# Mutating a minibinder against a DnaJ homolog

This site asks a binder to cover exposed hydrophobic side chains while accommodating the arginines and lysines around them, which are costly to take out of water. It is a mostly helical surface on DnaJ homolog subfamily B member 8-like isoform X2, from lamiids, and the sequence used may be a single domain of that protein.

Target sequence: MESSRGPPSYYSILGVNAESSDEEIRRAYLKLAMQWHPDKWTKNPTQLGEAKQKFQQIQEAYLVLSDHSKRTMYNAGAYDLDEDNEEIEVGVCLECPDLNY

Starting minibinder, 81 residues: QKIIIKSLSELEDYVIQLIQNPEKADQFDSIIDYAENEIDDVDDLESILERLEENYPEDFVYEYIKSEFRRIIRKKRKKSQ

This is the structural model for those sequences.
Amino acid sequence: MESSRGPPSYYSILGVNAESSDEEIRRAYLKLAMQWHPDKWTKNPTQLGEAKQKFQQIQEAYLVLSDHSKRTMYNAGAYDLDEDNEEIEVGVCLECPDLNY
Amino acid sequence: QKIIIKSLSELEDYVIQLIQNPEKADQFDSIIDYAENEIDDVDDLESILERLEENYPEDFVYEYIKSEFRRIIRKKRKKSQ
Repeated sequence: MESSRGPPSYYSILGVNAESSDEEIRRAYLKLAMQWHPDKWTKNPTQLGEAKQKFQQIQEAYLVLSDHSKRTMYNAGAYDLDEDNEEIEVGVCLECPDLNY
Repeated sequence: QKIIIKSLSELEDYVIQLIQNPEKADQFDSIIDYAENEIDDVDDLESILERLEENYPEDFVYEYIKSEFRRIIRKKRKKSQ
């Protein structure tokens, strides 16, 4: 149903909204990254796994929301991690001279 | 939690406190705002970065601060041109 997607939106993960500027998104990301960075949790091994998962969620949200093309696709409901699997096709042109630039 | 920074020396102290206590991340905005709005001489920011690099060369919080200070320095140098 409406709650079946599981993870919260990328905006809610960073604590920002769909109207937020690039600077607001960057600052929100950096503050959360400082808070959840795994290096800060090494003395709490039972919590380290949770910190790594939180950090990964924060990084994924920023990867999408900091890229204008990806953010536009995300807002339109067109962005999908399965479409990112086409990165494999990009990697197969390692010998292409045009792609070396 | 907003903080009031009154001098270059206090700016450096708050940066060090954030490096040592990442839970104070809510002070990040005040630190960056002070560096961007109240510091006129980019050499002051460069001097802070030199000392931080010497004392915290691989600290992840420092790397975020370095990235932001370098962005501010670039902006101020373009404005002076």

Every structure and every effect on binding here is a computed estimate, plausible perhaps, but not measured.

At the start, binder helices 2 and 4 supply most of the interface. The binder's Phe28 and Tyr64 lie against target Leu30 and Met34, and its Phe60 meets target His37. Binder Asp29, Asp33 and Glu68 form salt bridges to the target's cluster of Arg26, Arg27 and Lys31. All mutations are in the binder, and each mutant is built on and compared with the best design so far.

1. Glutamate 23 to aspartate gives a predicted gain in binding. The glutamate, in a binder loop, has no lasting partner, whereas the aspartate forms a salt bridge with target Lys40. The charge is the same, so the shorter, less flexible side chain probably positions it better. Asp23 is carried forward.

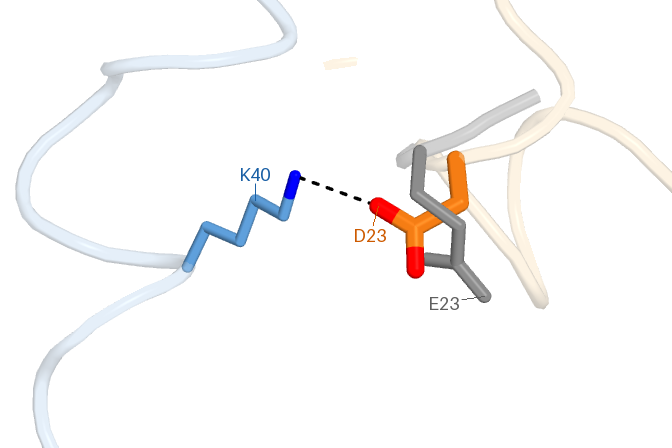
Binder glutamate 23 to aspartate beside target Lys40, with the old side chain in gray, the new one in orange and the target's residues in blue. Here and below, any dashes link polar atoms that lie close in one sampled model; some don't hold up in repeat predictions, and the text doesn't count them.

2. Aspartate 29 to alanine makes predicted binding much weaker. From helix 2, the aspartate pairs with both Arg27 and Lys31 of the target, while alanine only grazes Arg27. Binder Phe28 also loses its contact with target Lys31, which suggests that the acid helps hold the lysine against the ring.

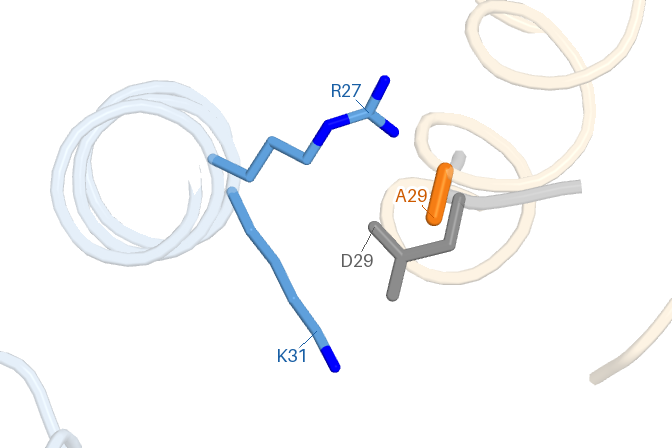
Binder aspartate 29 to alanine, with target Arg27 and Lys31.

3. Aspartate 29 to alanine, glutamate 68 to tyrosine and arginine 71 to glutamine together bring a large predicted loss. The mutant lacks two acids that pair with target Arg26, Arg27 and Lys31, and it cannot be placed reliably on the target. Ala29 is damaging by itself, so little can be said about the two helix 4 mutations.

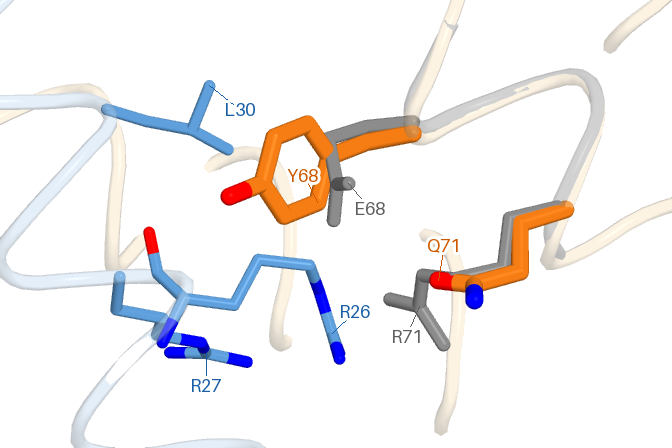
Binder glutamate 68 to tyrosine and arginine 71 to glutamine, overlaid on the earlier pose, with target Arg26, Arg27 and Leu30.

4. With glutamate 68 to alanine, computed binding goes down sharply. The glutamate forms a salt bridge to target Arg26 and rests on Leu30, and alanine hardly reaches either. Binder Arg71 and Lys75 gain salt bridges to target Glu23, but these apparently cannot replace a side chain offering both charge and packing.

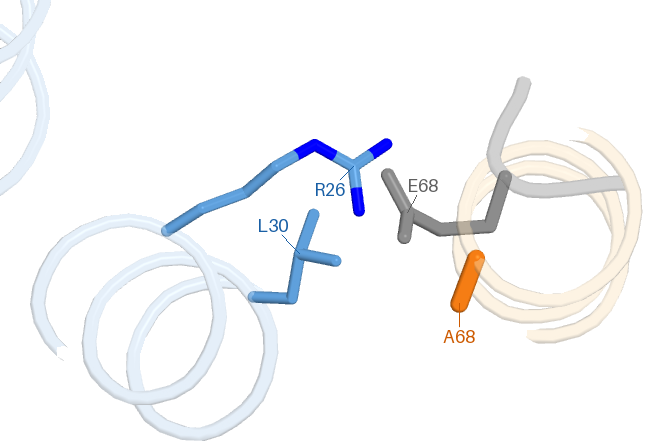
Binder glutamate 68 to alanine, with target Arg26 and Leu30.

5. Aspartate 29 to glutamine is expected to reduce affinity greatly. The neutral amide hydrogen bonds to target Arg27, but both of the aspartate's salt bridges disappear. The binder shifts, separating its Phe28 from target Lys31 and its Ile32 and Glu36 from target Arg27. Polarity without negative charge seems insufficient here.

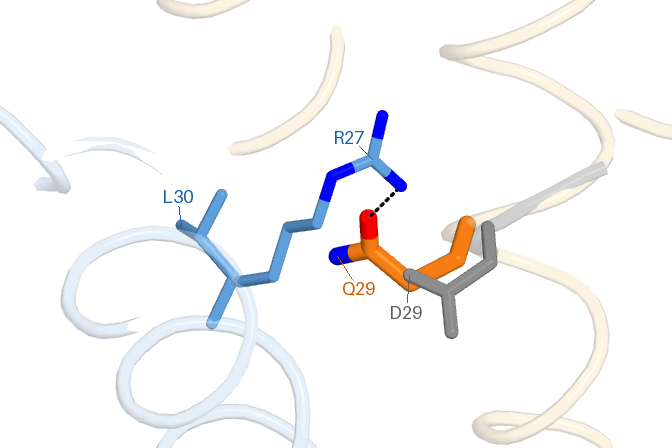
Binder aspartate 29 to glutamine, with the old binder superimposed on the new pose beside target Arg27 and Leu30.

6. Aspartate 33 to leucine weakens predicted binding. This helix 2 position gives up its salt bridge to target Arg27, and so does binder Asp29. The mutation also removes a negative charge close to target Glu23, and new contacts form elsewhere, but the lost pairing seems to matter more.

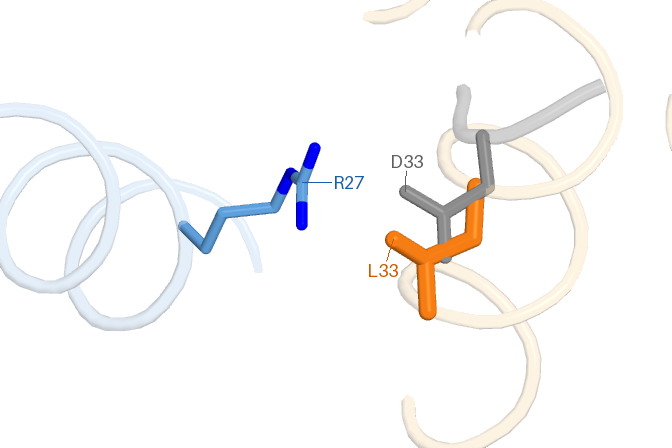
Binder aspartate 33 to leucine, with target Arg27.

7. Valine 61 to alanine leaves computed binding about the same. The valine, on helix 4, sits against target Met34, which alanine scarcely contacts. Binder Pro22 and Ala25 now meet target Met34 and Lys31 respectively, perhaps making up the difference. The best design so far retains Val61.

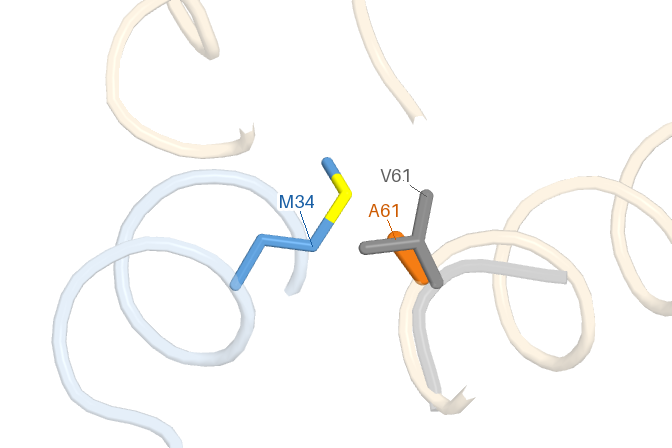
Binder valine 61 to alanine, with target Met34.

8. Combining alanine 25 to isoleucine, phenylalanine 28 to alanine and glutamate 68 to methionine produces a large predicted loss. No trustworthy bound arrangement emerges. The binder loses the ring that covers target Leu30, Lys31 and Met34, along with the acid facing target Arg26. Either could matter, and neither can be separated from the added bulk at binder position 25.

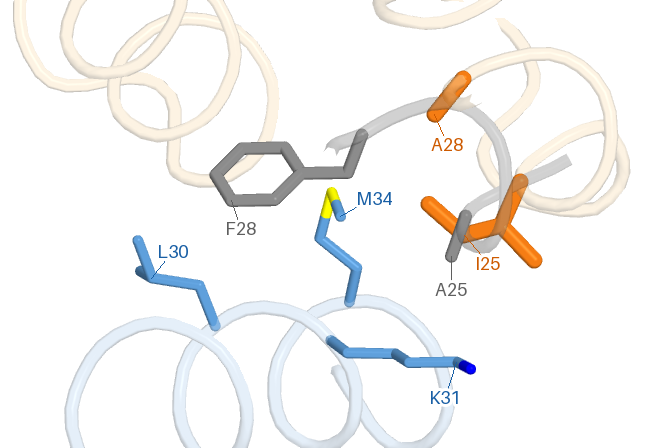
Binder alanine 25 to isoleucine and phenylalanine 28 to alanine, with target Leu30, Lys31 and Met34.

9. For phenylalanine 60 to methionine, predicted binding is far weaker. The ring, on helix 4, spans target Met34, His37, Asp39 and Lys40, and methionine keeps only His37. Binder Tyr64 also parts from that histidine. A flexible chain is probably a poor substitute for a broad, rigid aromatic face.

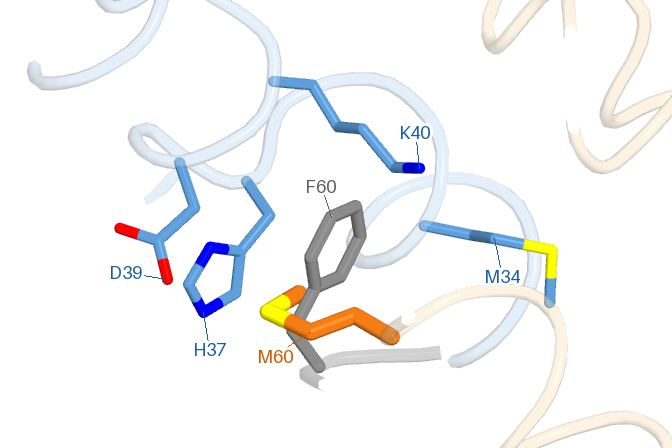
Binder phenylalanine 60 to methionine, with target Met34, His37, Asp39 and Lys40.

10. Aspartate 23 back to glutamate, aspartate 29 to valine and isoleucine 32 to leucine send computed binding steeply down. Binder position 23 loses its salt bridge to target Lys40, and position 29 loses those to target Arg27 and Lys31. Leucine lies against Arg27 as isoleucine does. The earlier single mutants point to the lost bridges as the likely cause.

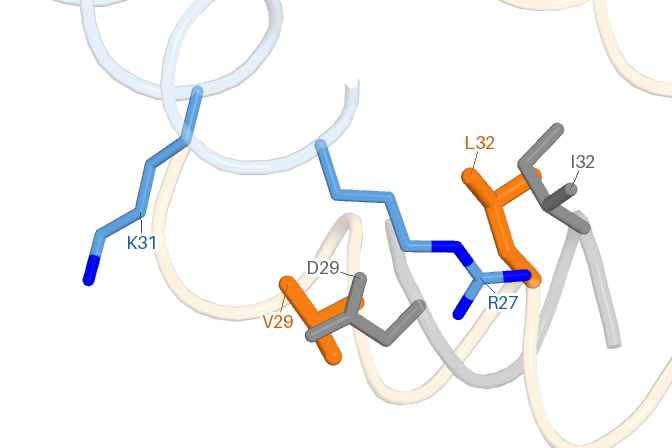
Binder aspartate 29 to valine and isoleucine 32 to leucine, with target Arg27 and Lys31.

11. Valine 61 to leucine is expected to reduce affinity severely. Leucine keeps the contact with target Met34 and extends to Lys40. Meanwhile, binder Asp23 loses its bridge to that lysine, and binder Phe60 comes off the methionine. Since alanine is tolerated here, the trouble is plausibly extra bulk disturbing the neighbors.

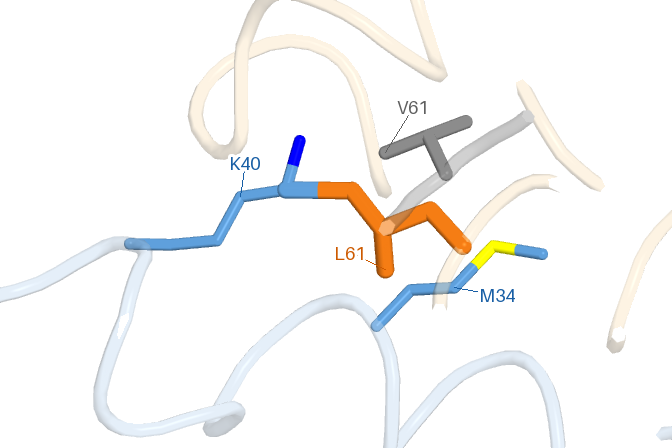
Binder valine 61 to leucine, with target Met34 and Lys40.

12. Phenylalanine 60 to tyrosine makes predicted binding stronger. The new ring stays against target His37 and Asp39, though no longer against Met34 or Lys40, and binder Ala25 gains contact with target Lys31. A ring bearing a hydroxyl may suit this polar edge, but these contacts do not fully explain the gain. Tyr60 joins Asp23 in the best design so far.

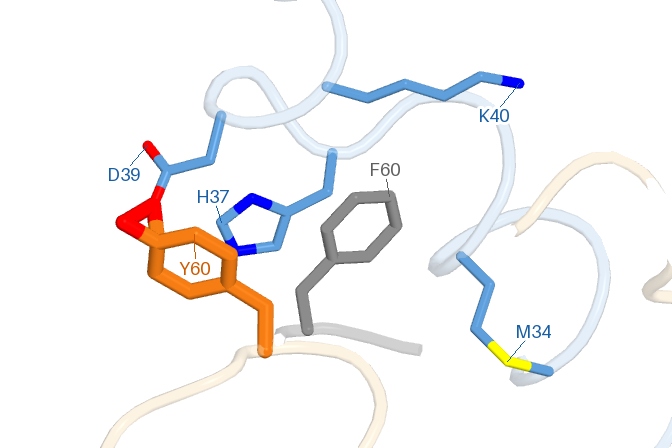
Binder phenylalanine 60 to tyrosine, with target Met34, His37, Asp39 and Lys40.

13. Aspartate 23 to asparagine, aspartate 29 to lysine and arginine 70 to methionine cause a large predicted loss. The binder's placement becomes uncertain. Its Arg70 has no regular partner to lose, but two bridging acids are gone, and the new lysine would face target Arg27 and Lys31. Lost attraction and added repulsion are a reasonable explanation, although no mutation is isolated.

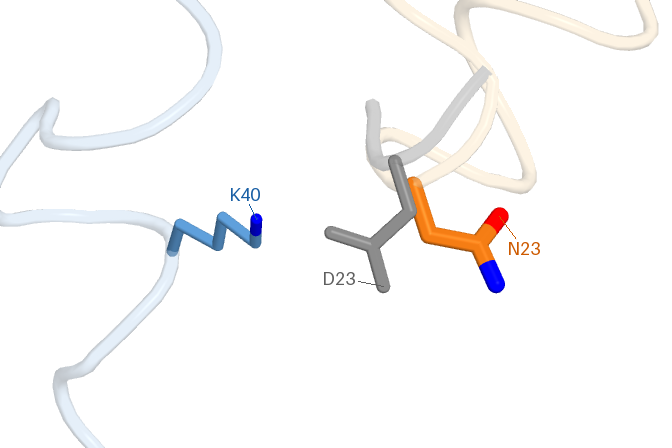
Binder aspartate 23 to asparagine, overlaid on the earlier pose, with target Lys40.

14. After tyrosine 64 to valine, computed binding goes down. From helix 4, the tyrosine covers target Leu30, Ala33, Met34 and His37. Valine reaches only Leu30 and Met34, so it appears too small to cover the patch despite being hydrophobic.

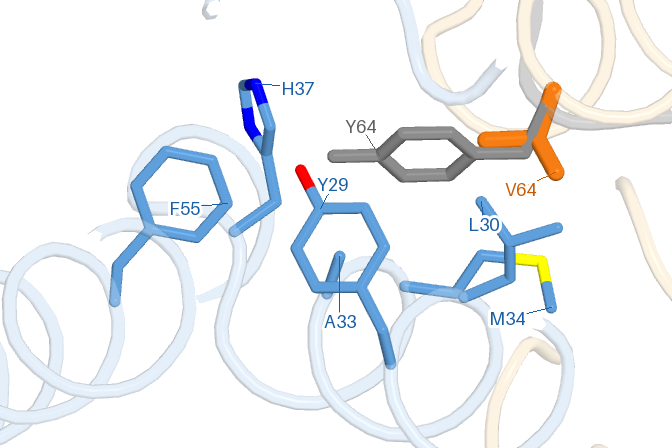
Binder tyrosine 64 to valine, with target Tyr29, Leu30, Ala33, Met34, His37 and Phe55.

15. Isoleucine 32 to valine has no clear effect on predicted binding. Both side chains lean on target Arg27, so the extra carbon of isoleucine seems dispensable. Binder Ala25 picks up a contact with target Met34. The mutation is not kept.

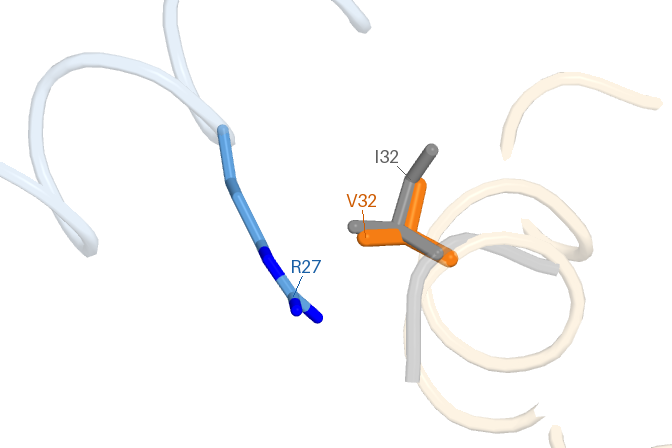
Binder isoleucine 32 to valine, with target Arg27.

16. Leucine 18 to arginine, alanine 25 to aspartate and glutamate 36 to valine add up to a predicted loss. Binder position 18, on helix 1, largely leaves target Met34. On helix 2, the new aspartate only brushes target Lys31, and the valine cannot keep the glutamate's salt bridge to target Arg27. Any of the three could contribute.

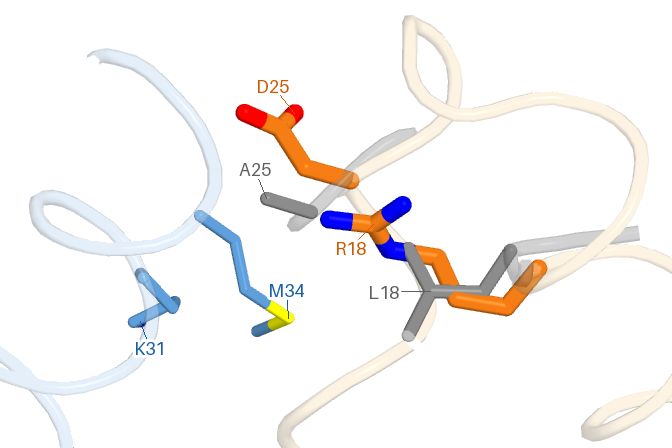
Binder alanine 25 to aspartate and leucine 18 to arginine, with target Lys31 and Met34.

17. With arginine 70 to tyrosine, predicted affinity is essentially unchanged. Neither side chain at this helix 4 position engages the target consistently, which probably explains the indifference. The best design so far still has Arg70.

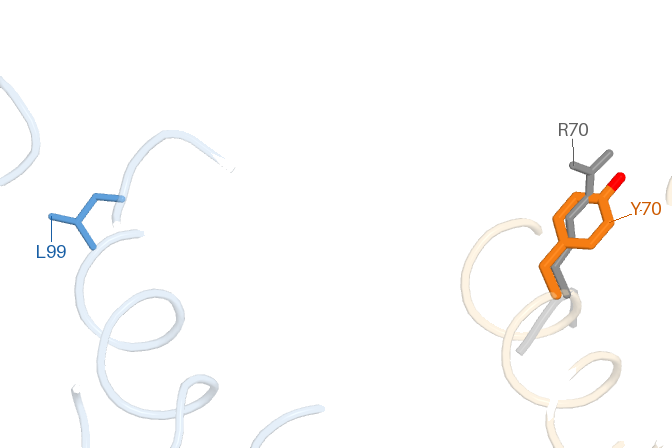
Binder arginine 70 to tyrosine, with target Leu99.

18. Isoleucine 32 to leucine, glutamate 63 to lysine and arginine 70 to tyrosine are together expected to enhance affinity. Leucine preserves the contact with target Arg27, while binder positions 63 and 70, on helix 4, have no stable target partner before or after. Binder Pro22 and Ala25 settle onto target Met34, hinting at a subtle adjustment of fit, but the contacts do not reveal which mutation is responsible. All three are kept.

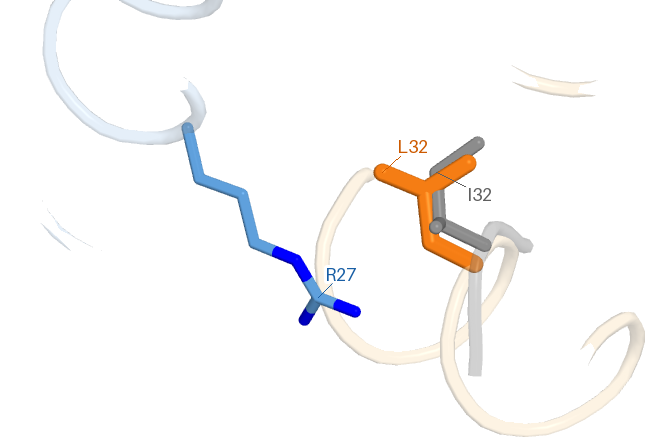
Binder isoleucine 32 to leucine, with target Arg27.

Mutant 18 is the best design overall, differing from the start by Asp23, Leu32, Tyr60, Lys63 and Tyr70. Its predicted binding is much stronger than the starting design's, and its interface is modelled with confidence. In this complex, binder Tyr60 also contacts target Met34 and hydrogen bonds to its backbone.

Final sequence: QKIIIKSLSELEDYVIQLIQNPDKADQFDSILDYAENEIDDVDDLESILERLEENYPEDYVYKYIKSEFYRIIRKKRKKSQ

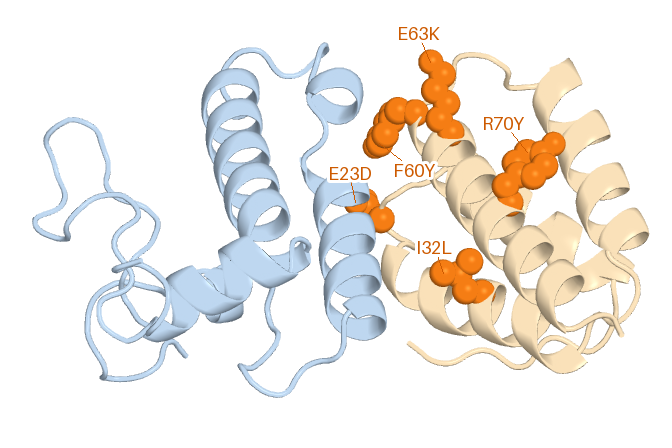
The whole final complex, with the target in pale blue, the binder in pale orange and the side chains that differ from the start as orange spheres.

Against this target, the predictions favor aromatic cover for the hydrophobic patch and well-placed acids for the basic residues around it. The clearest preferences for charge are binder Asp29, facing target Arg27 and Lys31, and binder Glu68, facing target Arg26. Binder Asp33 adds to the pairing with target Arg27, and at binder position 23 aspartate suits target Lys40 better than glutamate does.

Over target Leu30 and Met34, the favored binder keeps large rings at Tyr64 and Phe28, though the latter is never mutated alone. Binder position 60 does best with an aromatic side chain beside target His37 and Asp39, preferably tyrosine. Binder position 61 accepts valine or alanine, and position 32 tolerates several branched hydrophobic side chains. The predictions argue against neutralizing the bridging acids, replacing the interface rings with smaller or more flexible groups, and enlarging binder position 61 to leucine.